Mutations in a minibinder designed against mouse glia maturation factor beta

The binder covered a surface of mouse glia maturation factor beta that comprised a basic stretch around a phenylalanine, a strand with accessible backbone groups, a loop bearing both charges, and an aromatic segment near the C terminus. All structures and binding effects described here were computed, and none was measured experimentally.

Target sequence: SESLVVCDVAEDLVEKLRKFRFRKETHNAAIIMKIDKDERLVVLDEELEGVSPDELKDELPERQPRFIVYSYKYQHDDGRVSYPLCFIFSSPVGCKPEQQMMYAGSKNKLVQTAELTKVFEIRNTEDLTEEWLREKLGFFH

Starting binder sequence (91 residues): SEAEEELRRARERLVVAMKLVMRAAARNPSPFNRMVYNNLAFYAEQLEEGDDGYVGRMNNLAEDALEVEMEPEEKREVAAAFEAYIDAAYR

Modelled complex:
């Protein structure tokens, strides 16, 4: 079997994730992260504000993995609003096996660094839809 | 006012409940329980300072808190404390 590489989280990204967790309710927001293979670090790829799940999907590469932390404005039927935080691992079919293994091996450390408990995975960027996210976040589980 | 007093009482009740969950998480450490402990510590501190700016996080936090192993009686109080706070804060 193969040894999994576990990448560290870049120090500036750790701080950014801490600030993201402390954000107060406003609009949707996302941090997209990638692995710098040469440095063996999880680093920032992109910060997005005001993006729907469908818009977030359009920012993801179709054939490269990414990690995402997403604050989603969840509107309840009774008019209340929640701002759940979630972690999404985008691992599209067709990624190079080395990339896929490096991301898979680094996921748990990143999740623990982000202090997030809602962790989801997609195997195609097209799967990231508002309907899918609302089902995964459903407060009936 | 009566609404302000209700919110203050709900906040105090929720802080007590959060600390109960934190003790339970510390007794049975796991990666998940450690994350819940750390999150509850932060939010309890904000509530103790009277900051209600994180009410939109409370539904998710309640779900996490209730996954920590506790006696059924404790789980009922934790659930009630979160609900009372959320209701009071949205008034």
């Amino acid at each position: 079997s193969e040894s999994l590489v576990v990448c560290d989280v870049a120090e500036d990204l750790v701080e950014k994730l801490r600030k993201f967790r402390f954000r107060k309710e406003t609009h949707n927001a996302a941090i997209i992260m990638k692995i710098d293979k040469d440095e063996r670090l999880v680093v920032l790829d992109e910060e997005l504000e005001g993006v729907s799940p469908d818009e977030l999907k359009d920012e993801l590469p179709e054939r490269q993995p990414r990690f995402i932390v997403y604050s989603y404005k969840y509107q309840h039927d009774d008019g209340r609003v929640s701002y759940p935080l979630c972690f999404i691992f985008s691992s599209p079919v067709g990624c190079k096996p080395e990339q896929q293994m490096m991301y898979a091996g680094s996921k748990n450390k990143l999740v623990q660094t982000a202090e997030l408990t809602k962790v989801f995975e997609i195997r195609n960027t097209e799967d990231l839809t508002e309907e899918w996210l609302r089902e995964k976040l459903g407060f009936f589980h | 006012s009566e609404a302000e007093e209700e919110l203050r009482r709900a906040r105090e009740r929720l802080v007590v409940a959060m600390k109960l969950v934190m003790r339970a998480a510390a007794r049975n450490p796991s990666p998940f329980n450690r994350m819940v402990y750390n999150n509850l510590a932060f939010y309890a501190e904000q509530l103790e300072e009277g900051d209600d700016g994180y009410v939109g996080r409370m539904n998710n936090l309640a779900e996490d808190a209730l996954e920590v192993e506790m006696e059924p009686e404790e789980k009922r109080e934790v659930a009630a404390a979160f609900e009372a706070y959320i209701d009071a804060a949205y008034r």

In the starting model, binder helix 2 lay against target Arg21, Phe22, Glu115 and Thr117, and the following loop met Phe22 and Lys24. Helix 3 ran along target Ser82 to Leu85 and reached Arg23, Thr117, Lys118 and Phe139, while helix 4 touched Arg80 and Val81. Each design was made from the running best, initially the starting binder, and compared with it.

Design 1. Proline in place of Asn59 and glutamine in place of Asn60 made the modelled interaction slightly stronger, and both were carried forward. Pro59 gave up a hydrogen bond to target Ser82 but packed against Ser82 and Phe139. Gln60 stayed against target Lys118, reached Pro84 and hydrogen-bonded to the Leu85 backbone. The longer amide may have suited this recess, although the mutations were not tested separately.

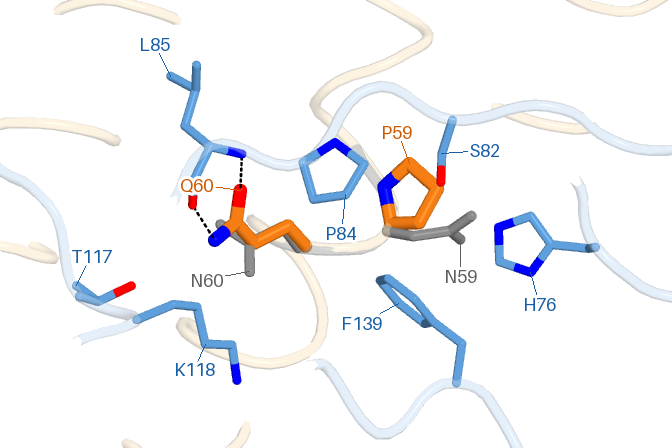
Proline in place of Asn59 and glutamine in place of Asn60 near target Ser82, Pro84, Leu85 and Lys118, with old side chains gray, new ones orange and target residues blue. Dashes in these pictures mark polar contacts in a single prediction; the discussion ignores those that don't recur across predictions.

Design 2. Tryptophan in place of Tyr54, with serine in place of Asp64, was predicted to be deleterious. Trp54 lay along target Phe22, Arg23 and Lys24 but lacked the tyrosine's hydrogen bond to the Phe22 backbone. The smaller Ser64 still hydrogen-bonded to target Thr117 without packing against it. Either loss could have been responsible.

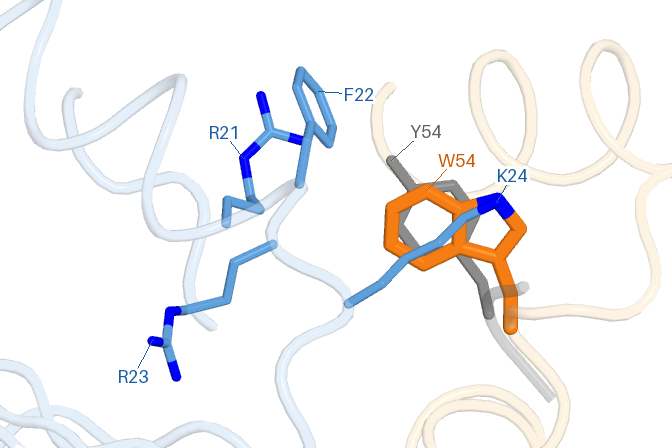
Tryptophan in place of Tyr54, beside target Phe22, Arg23 and Lys24.

Design 3. Valine in place of Arg57 was expected to give a weaker binder. The arginine had hydrogen-bonded to the backbones of target Arg23 and Tyr83 and rested against Leu85, whereas valine only grazed Tyr83. A short, branched side chain apparently could not span this space.

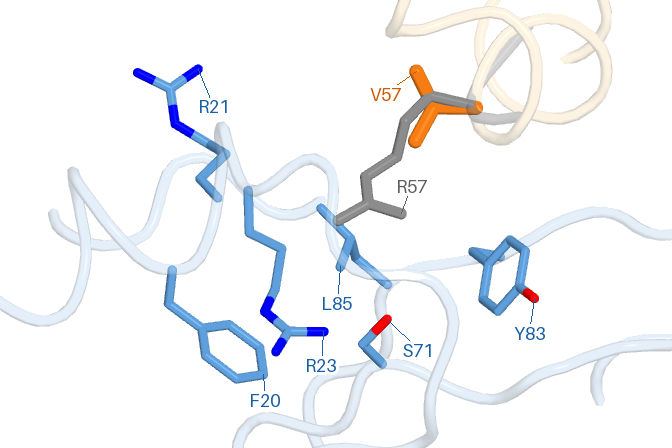
Valine in place of Arg57, with target Arg23, Tyr83 and Leu85.

Design 4. With tyrosine in place of Met35, asparagine in place of Tyr54, threonine in place of Arg57 and aspartate in place of Gln60, the modelled interaction became far weaker. The binder could not be placed reliably, leaving its new contacts unknown. Shortening the side chains that had bonded to target backbone at Phe22, Arg23, Tyr83 and Leu85 was a plausible cause.

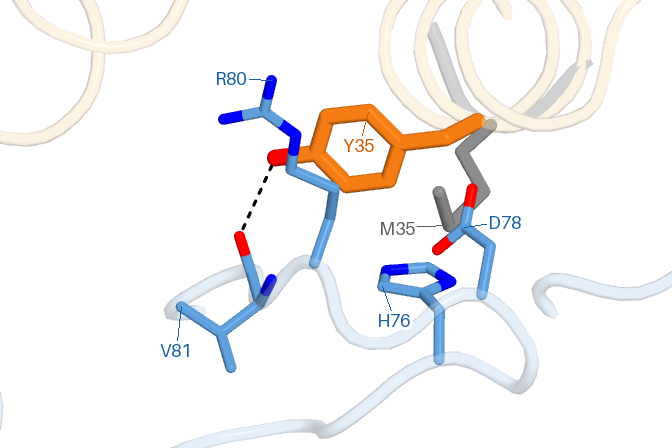
Tyrosine in place of Met35 near target His76, Arg80 and Val81, with the old binder superimposed on the new pose.

Design 5. Glutamate in place of Asn39 weakened the modelled interaction. A salt bridge replaced the hydrogen bond to target Arg21, but the bond to the Glu115 backbone disappeared, as did that from binder Asn38 to Glu115. An amide, which both donates and accepts hydrogen bonds, probably fitted between these oppositely charged target residues better than a carboxylate.

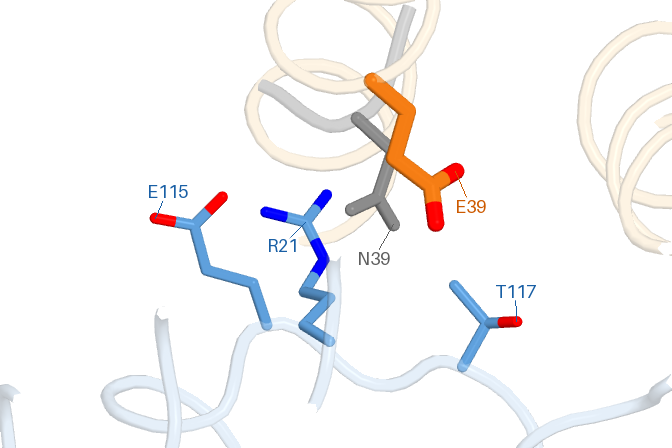
Glutamate in place of Asn39, with target Arg21, Glu115 and Thr117.

Design 6. Glutamate in place of Asp64 was predicted to be deleterious. Both acids packed against and hydrogen-bonded to target Thr117, so local contacts did not explain the result. Elsewhere, binder Arg57 gained a salt bridge to target Glu25, but Asn39 and Arg57 lost their bonds to the target backbone at Glu115 and Arg23, respectively. The extra length may have shifted the binder.

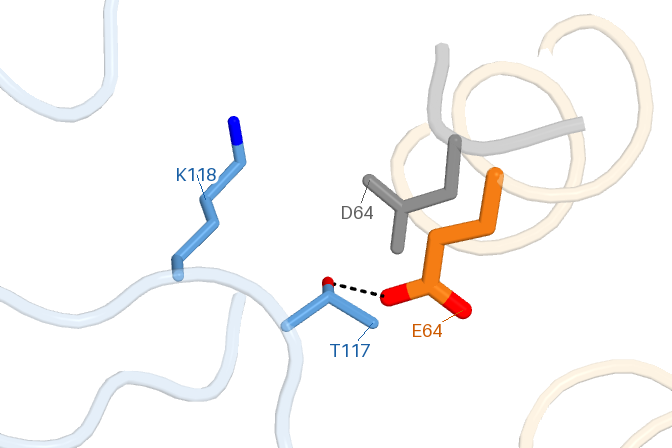
Glutamate in place of Asp64, beside target Thr117 and Lys118.

Design 7. The design with tryptophan in place of Met35 and arginine in place of Asn38 was expected to be a weaker binder. Trp35 added hydrogen bonds to target Glu115, and Arg38 formed a salt bridge with it. However, binder Asn39 lost its bonds to target Arg21 and the Glu115 backbone, and binder Tyr54 no longer packed against Phe22. The larger residues seemed to engage Glu115 at their neighbours' expense.

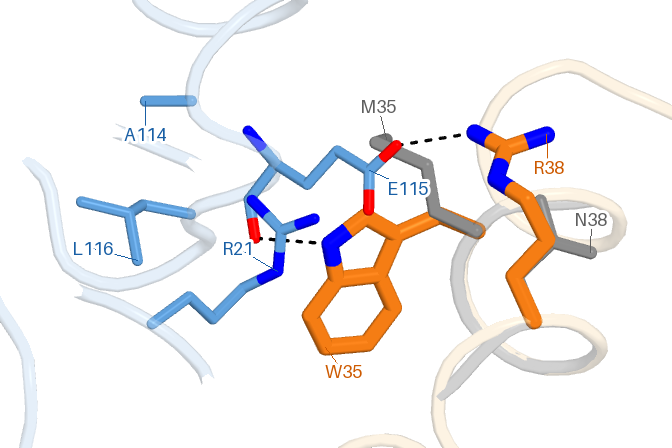
Tryptophan in place of Met35 and arginine in place of Asn38 near target Arg21 and Glu115, with the old binder superimposed on the new pose.

Design 8. Tryptophan in place of Gly56 and methionine in place of Arg57 were together predicted to be neutral, and were not retained. Trp56 kept the main-chain hydrogen bond with target Tyr83 and added packing against Thr26 and Tyr83. Met57 lost the arginine's hydrogen bonds but, unlike valine, still reached target Leu85. That reach, or the tryptophan's packing, may have limited the cost.

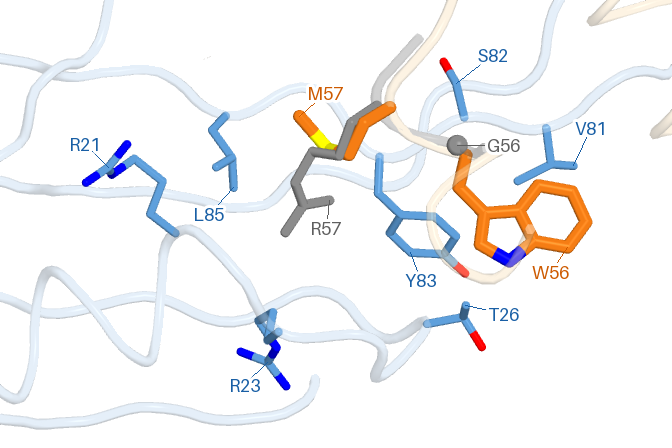
Tryptophan in place of Gly56 and methionine in place of Arg57, with target Thr26, Tyr83 and Leu85.

Design 9. Lysine in place of Arg34, alanine in place of Met35, aspartate in place of Gln60 and glutamine in place of Tyr90 left the modelled interaction about the same, and the running best stood. Lys34 made no lasting contact, and Ala35 still touched target Glu115. Asp60 exchanged the bond to the target Leu85 backbone for a salt bridge with Lys118, while Gln90 largely withdrew from target Arg80 and Val81. Gains and losses may have cancelled.

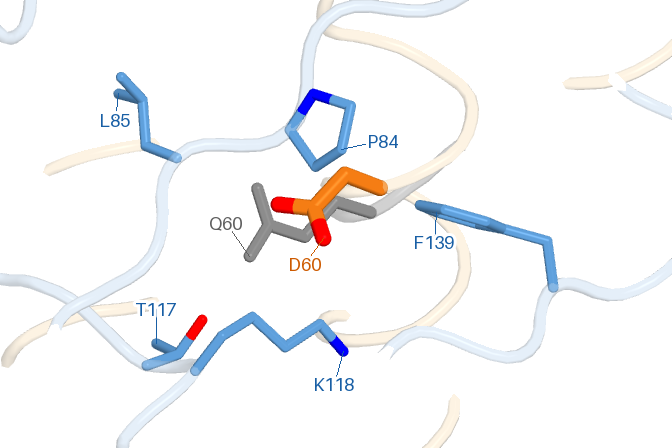
Aspartate in place of Gln60, with target Pro84, Leu85, Lys118 and Phe139.

Design 10. With tryptophan in place of both Phe42 and Gly53, the modelled interaction got weaker. Trp42 remained against target Phe22, and Trp53 added packing with Lys24 and Glu25. Yet binder Tyr54, Pro59 and Gln60 lost packing against target Phe22, Ser82 and Pro84, respectively, suggesting that the added bulk disturbed the existing fit.

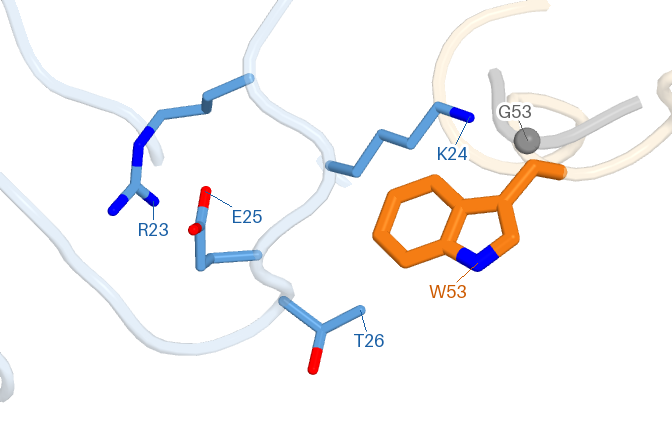
Tryptophan in place of Gly53, beside target Lys24 and Glu25.

Design 11. Aspartate in place of Gln60, with asparagine in place of Tyr90, was expected to yield a weaker binder. Asp60 lost the bond to the target Leu85 backbone and this time formed no salt bridge with Lys118. Asn90 lost hold of target Arg80 and Val81. Both side chains were probably too short to reach their predecessors' backbone partners.

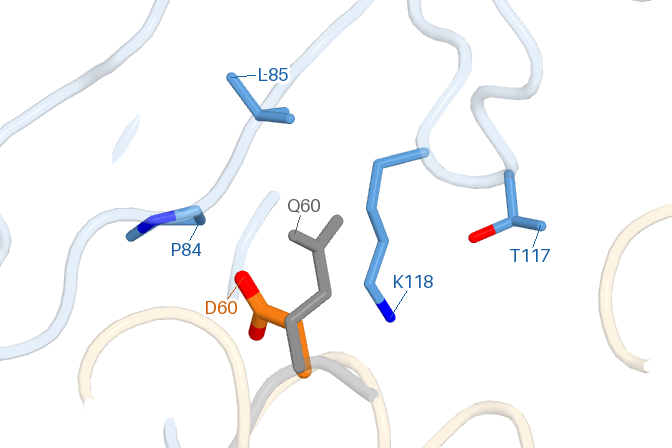
Aspartate in place of Gln60, near target Pro84, Leu85 and Lys118.

Design 12. Alanine in place of Met35 was predicted to be beneficial, and this design became the running best. Alanine touched target Glu115 as methionine had, and binder Arg57 gained a salt bridge to target Glu25. The local contacts offered no clear explanation, although a flexible hydrophobic chain may have been poorly suited to this polar patch. The same mutation might have masked losses in design 9.

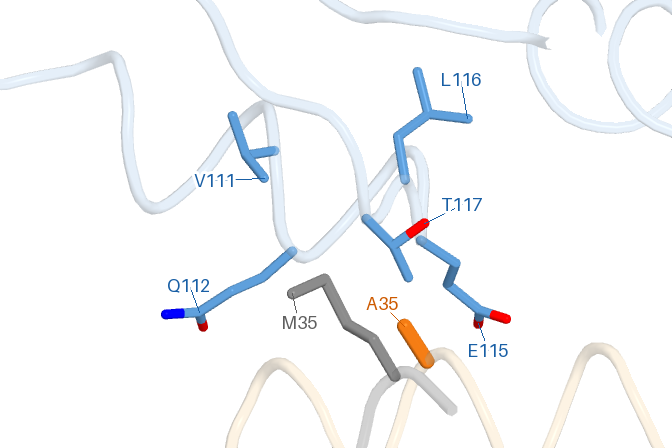
Alanine in place of Met35, with target Gln112, Glu115 and Thr117.

Design 13. Phenylalanine in place of Tyr90 made the modelled interaction weaker. The ring still lay against target Arg80 and Val81, but the hydrogen bond to the Val81 backbone was gone, suggesting that the hydroxyl mattered. A salt bridge from binder Asp64 to target Lys118 was also lost.

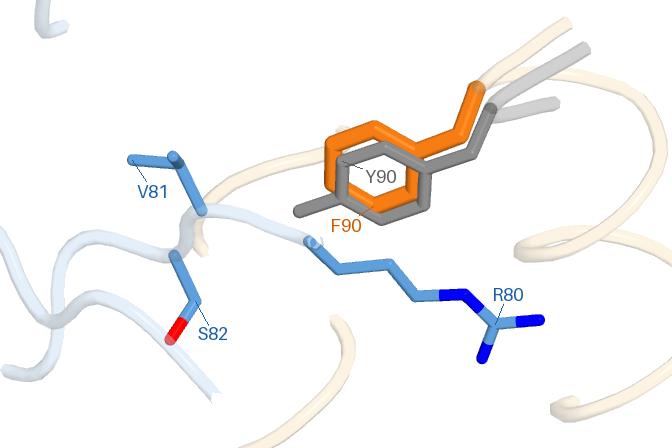
Phenylalanine in place of Tyr90, beside target Arg80, Val81 and Ser82.

Design 14. Tyrosine in place of Asn38, with histidine in place of Asp64, was predicted to be neutral, and neither was kept. Tyr38 touched target Glu115 without the former hydrogen bond. His64 preserved the bond to target Thr117 and packed against Lys118, which lost its salt bridges to binder positions 63 and 64. New packing, including that of binder Phe32 against Lys118, may have compensated.

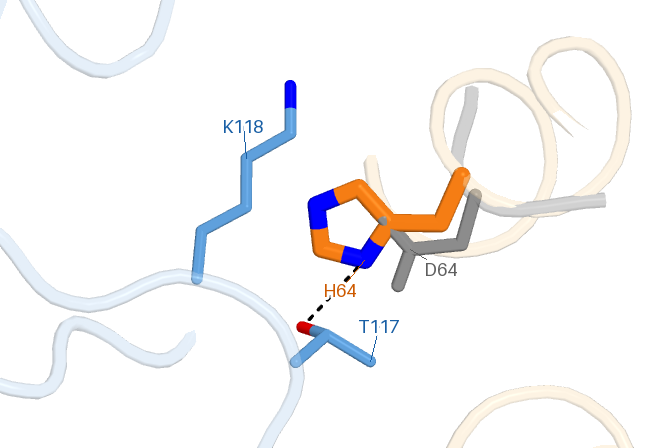
Histidine in place of Asp64, with target Thr117 and Lys118.

Design 15. Glutamate in place of Ala24, arginine in place of Ala35, valine in place of Gln46 and methionine in place of Ile86 were expected to give a slightly stronger binder, and all were carried forward. Whereas alanine had touched only target Glu115, Arg35 also lay against Val111 and Gln112 and hydrogen-bonded to Gln112 and the Leu116 backbone. Binder positions 24 and 46 had no persistent target contact, and position 86 still only brushed Arg80. The long, polar-tipped Arg35 was the likeliest contributor, but its effect was not isolated.

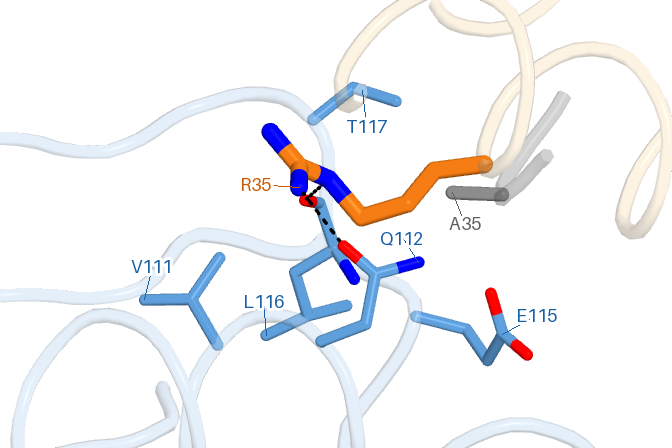
Arginine in place of Ala35, with target Val111, Gln112, Glu115 and Leu116.

Design 16. Phenylalanine in place of Arg34, aspartate in place of Gly53 and methionine in place of both Pro59 and Gln60 were collectively predicted to be deleterious. Phe34, like the arginine, scarcely reached target Gln112, and Asp53 gained a salt bridge to Lys24. Met59 met target His76 and His141 instead of Ser82. Met60 kept packing against target Pro84 and Lys118 but lacked the bond to the Leu85 backbone. These helix 3 changes may have outweighed the new charge pair.

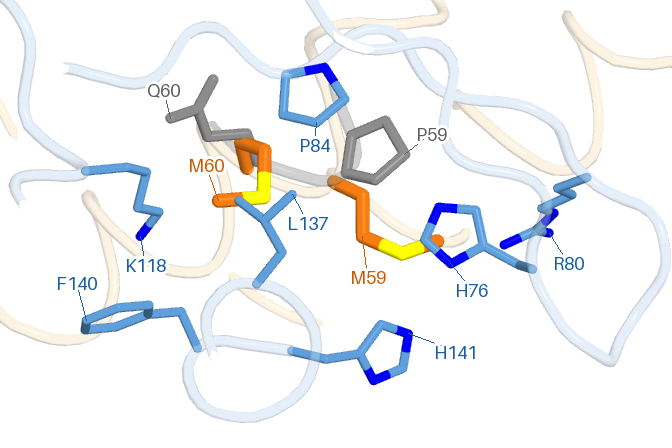
Methionine in place of both Pro59 and Gln60, with target His76, Pro84, Lys118, Leu137 and His141.

Design 17. With serine in place of Arg35 and leucine in place of Asp64, the modelled interaction weakened. Ser35 retained only the packing against target Glu115, and Leu64 touched Thr117 without hydrogen-bonding to it. Binder Asn38 also lost its bond to Glu115. The loss of polar contacts along this target loop was a likely cause.

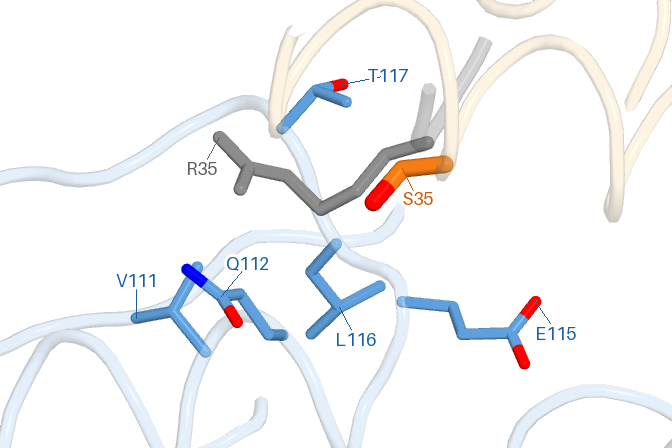
Serine in place of Arg35, near target Val111, Gln112 and Glu115.

Design 18. The design with glutamine in place of Gly53, tyrosine in place of both Arg57 and Gln60, and glutamate in place of Asp64 was expected to be a far weaker binder. No dependable binding geometry emerged. Rigid rings may have been unable to reproduce the bonds from Arg57 and Gln60 to the target backbone, and Glu64 alone had already been predicted to be deleterious.

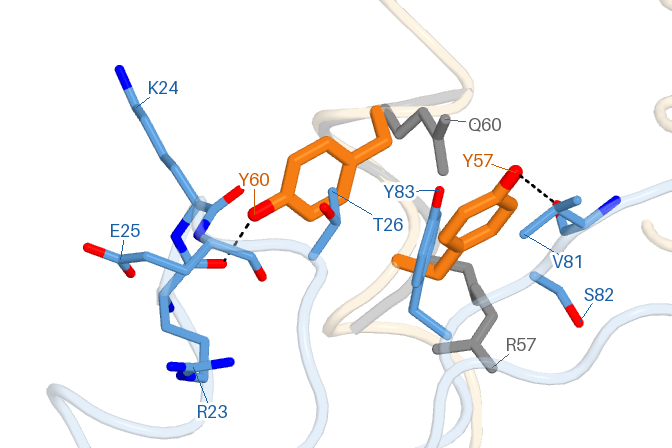
Tyrosine in place of both Arg57 and Gln60 near target Arg23, Ser82 and Tyr83, with the old binder superimposed on the new pose.

Design 15 was the best overall. It carried Pro59 and Gln60 from design 1, together with Glu24, Val46, Met86 and Arg35, which superseded the alanine from design 12. Its interface was modelled with confidence, and it was expected to be a far stronger binder than the starting design.

Final binder sequence: SEAEEELRRARERLVVAMKLVMREAARNPSPFNRRVYNNLAFYAEVLEEGDDGYVGRMPQLAEDALEVEMEPEEKREVAAAFEAYMDAAYR

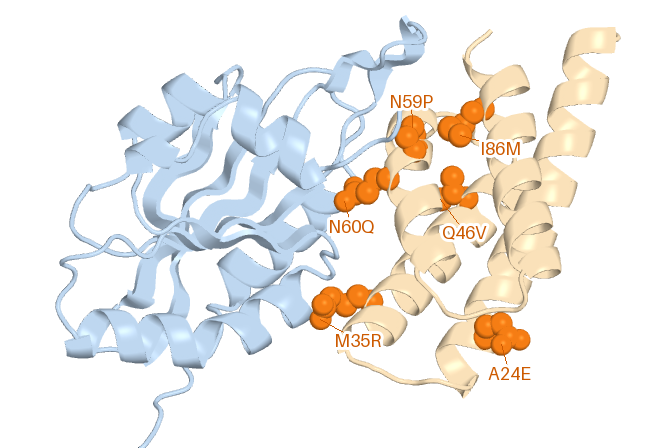
The final complex, with the target pale blue, the binder pale orange and side chains that differ from the start shown as orange spheres.

Taken together, the predictions favored side chains able to hydrogen-bond to the target's backbone while packing nearby. Binder Tyr54 did this at target Phe22, Arg57 at Arg23 and Tyr83, Gln60 at Leu85, and Tyr90 at Val81. Single mutations supported a long side chain at binder position 57, a hydroxyl-bearing ring at 90, an amide at 39 between target Arg21 and Glu115, and aspartate over glutamate at 64 beside target Thr117. Position 35 did better with alanine than methionine, and possibly better still with arginine. Support for Tyr54, Pro59 and Gln60 came only from combined mutations. Around these positions, binder Phe32 and Phe42 supplied packing, Gly56 paired with the target Tyr83 backbone, and acidic residues met target Lys24, Arg80 and Lys118.

The predictions disfavored shortening the central side chains, replacing positions 57 and 60 together with aromatic rings, and adding bulk that displaced neighbouring contacts. Trading backbone hydrogen bonds for new salt bridges or extra packing was generally predicted to be neutral at best.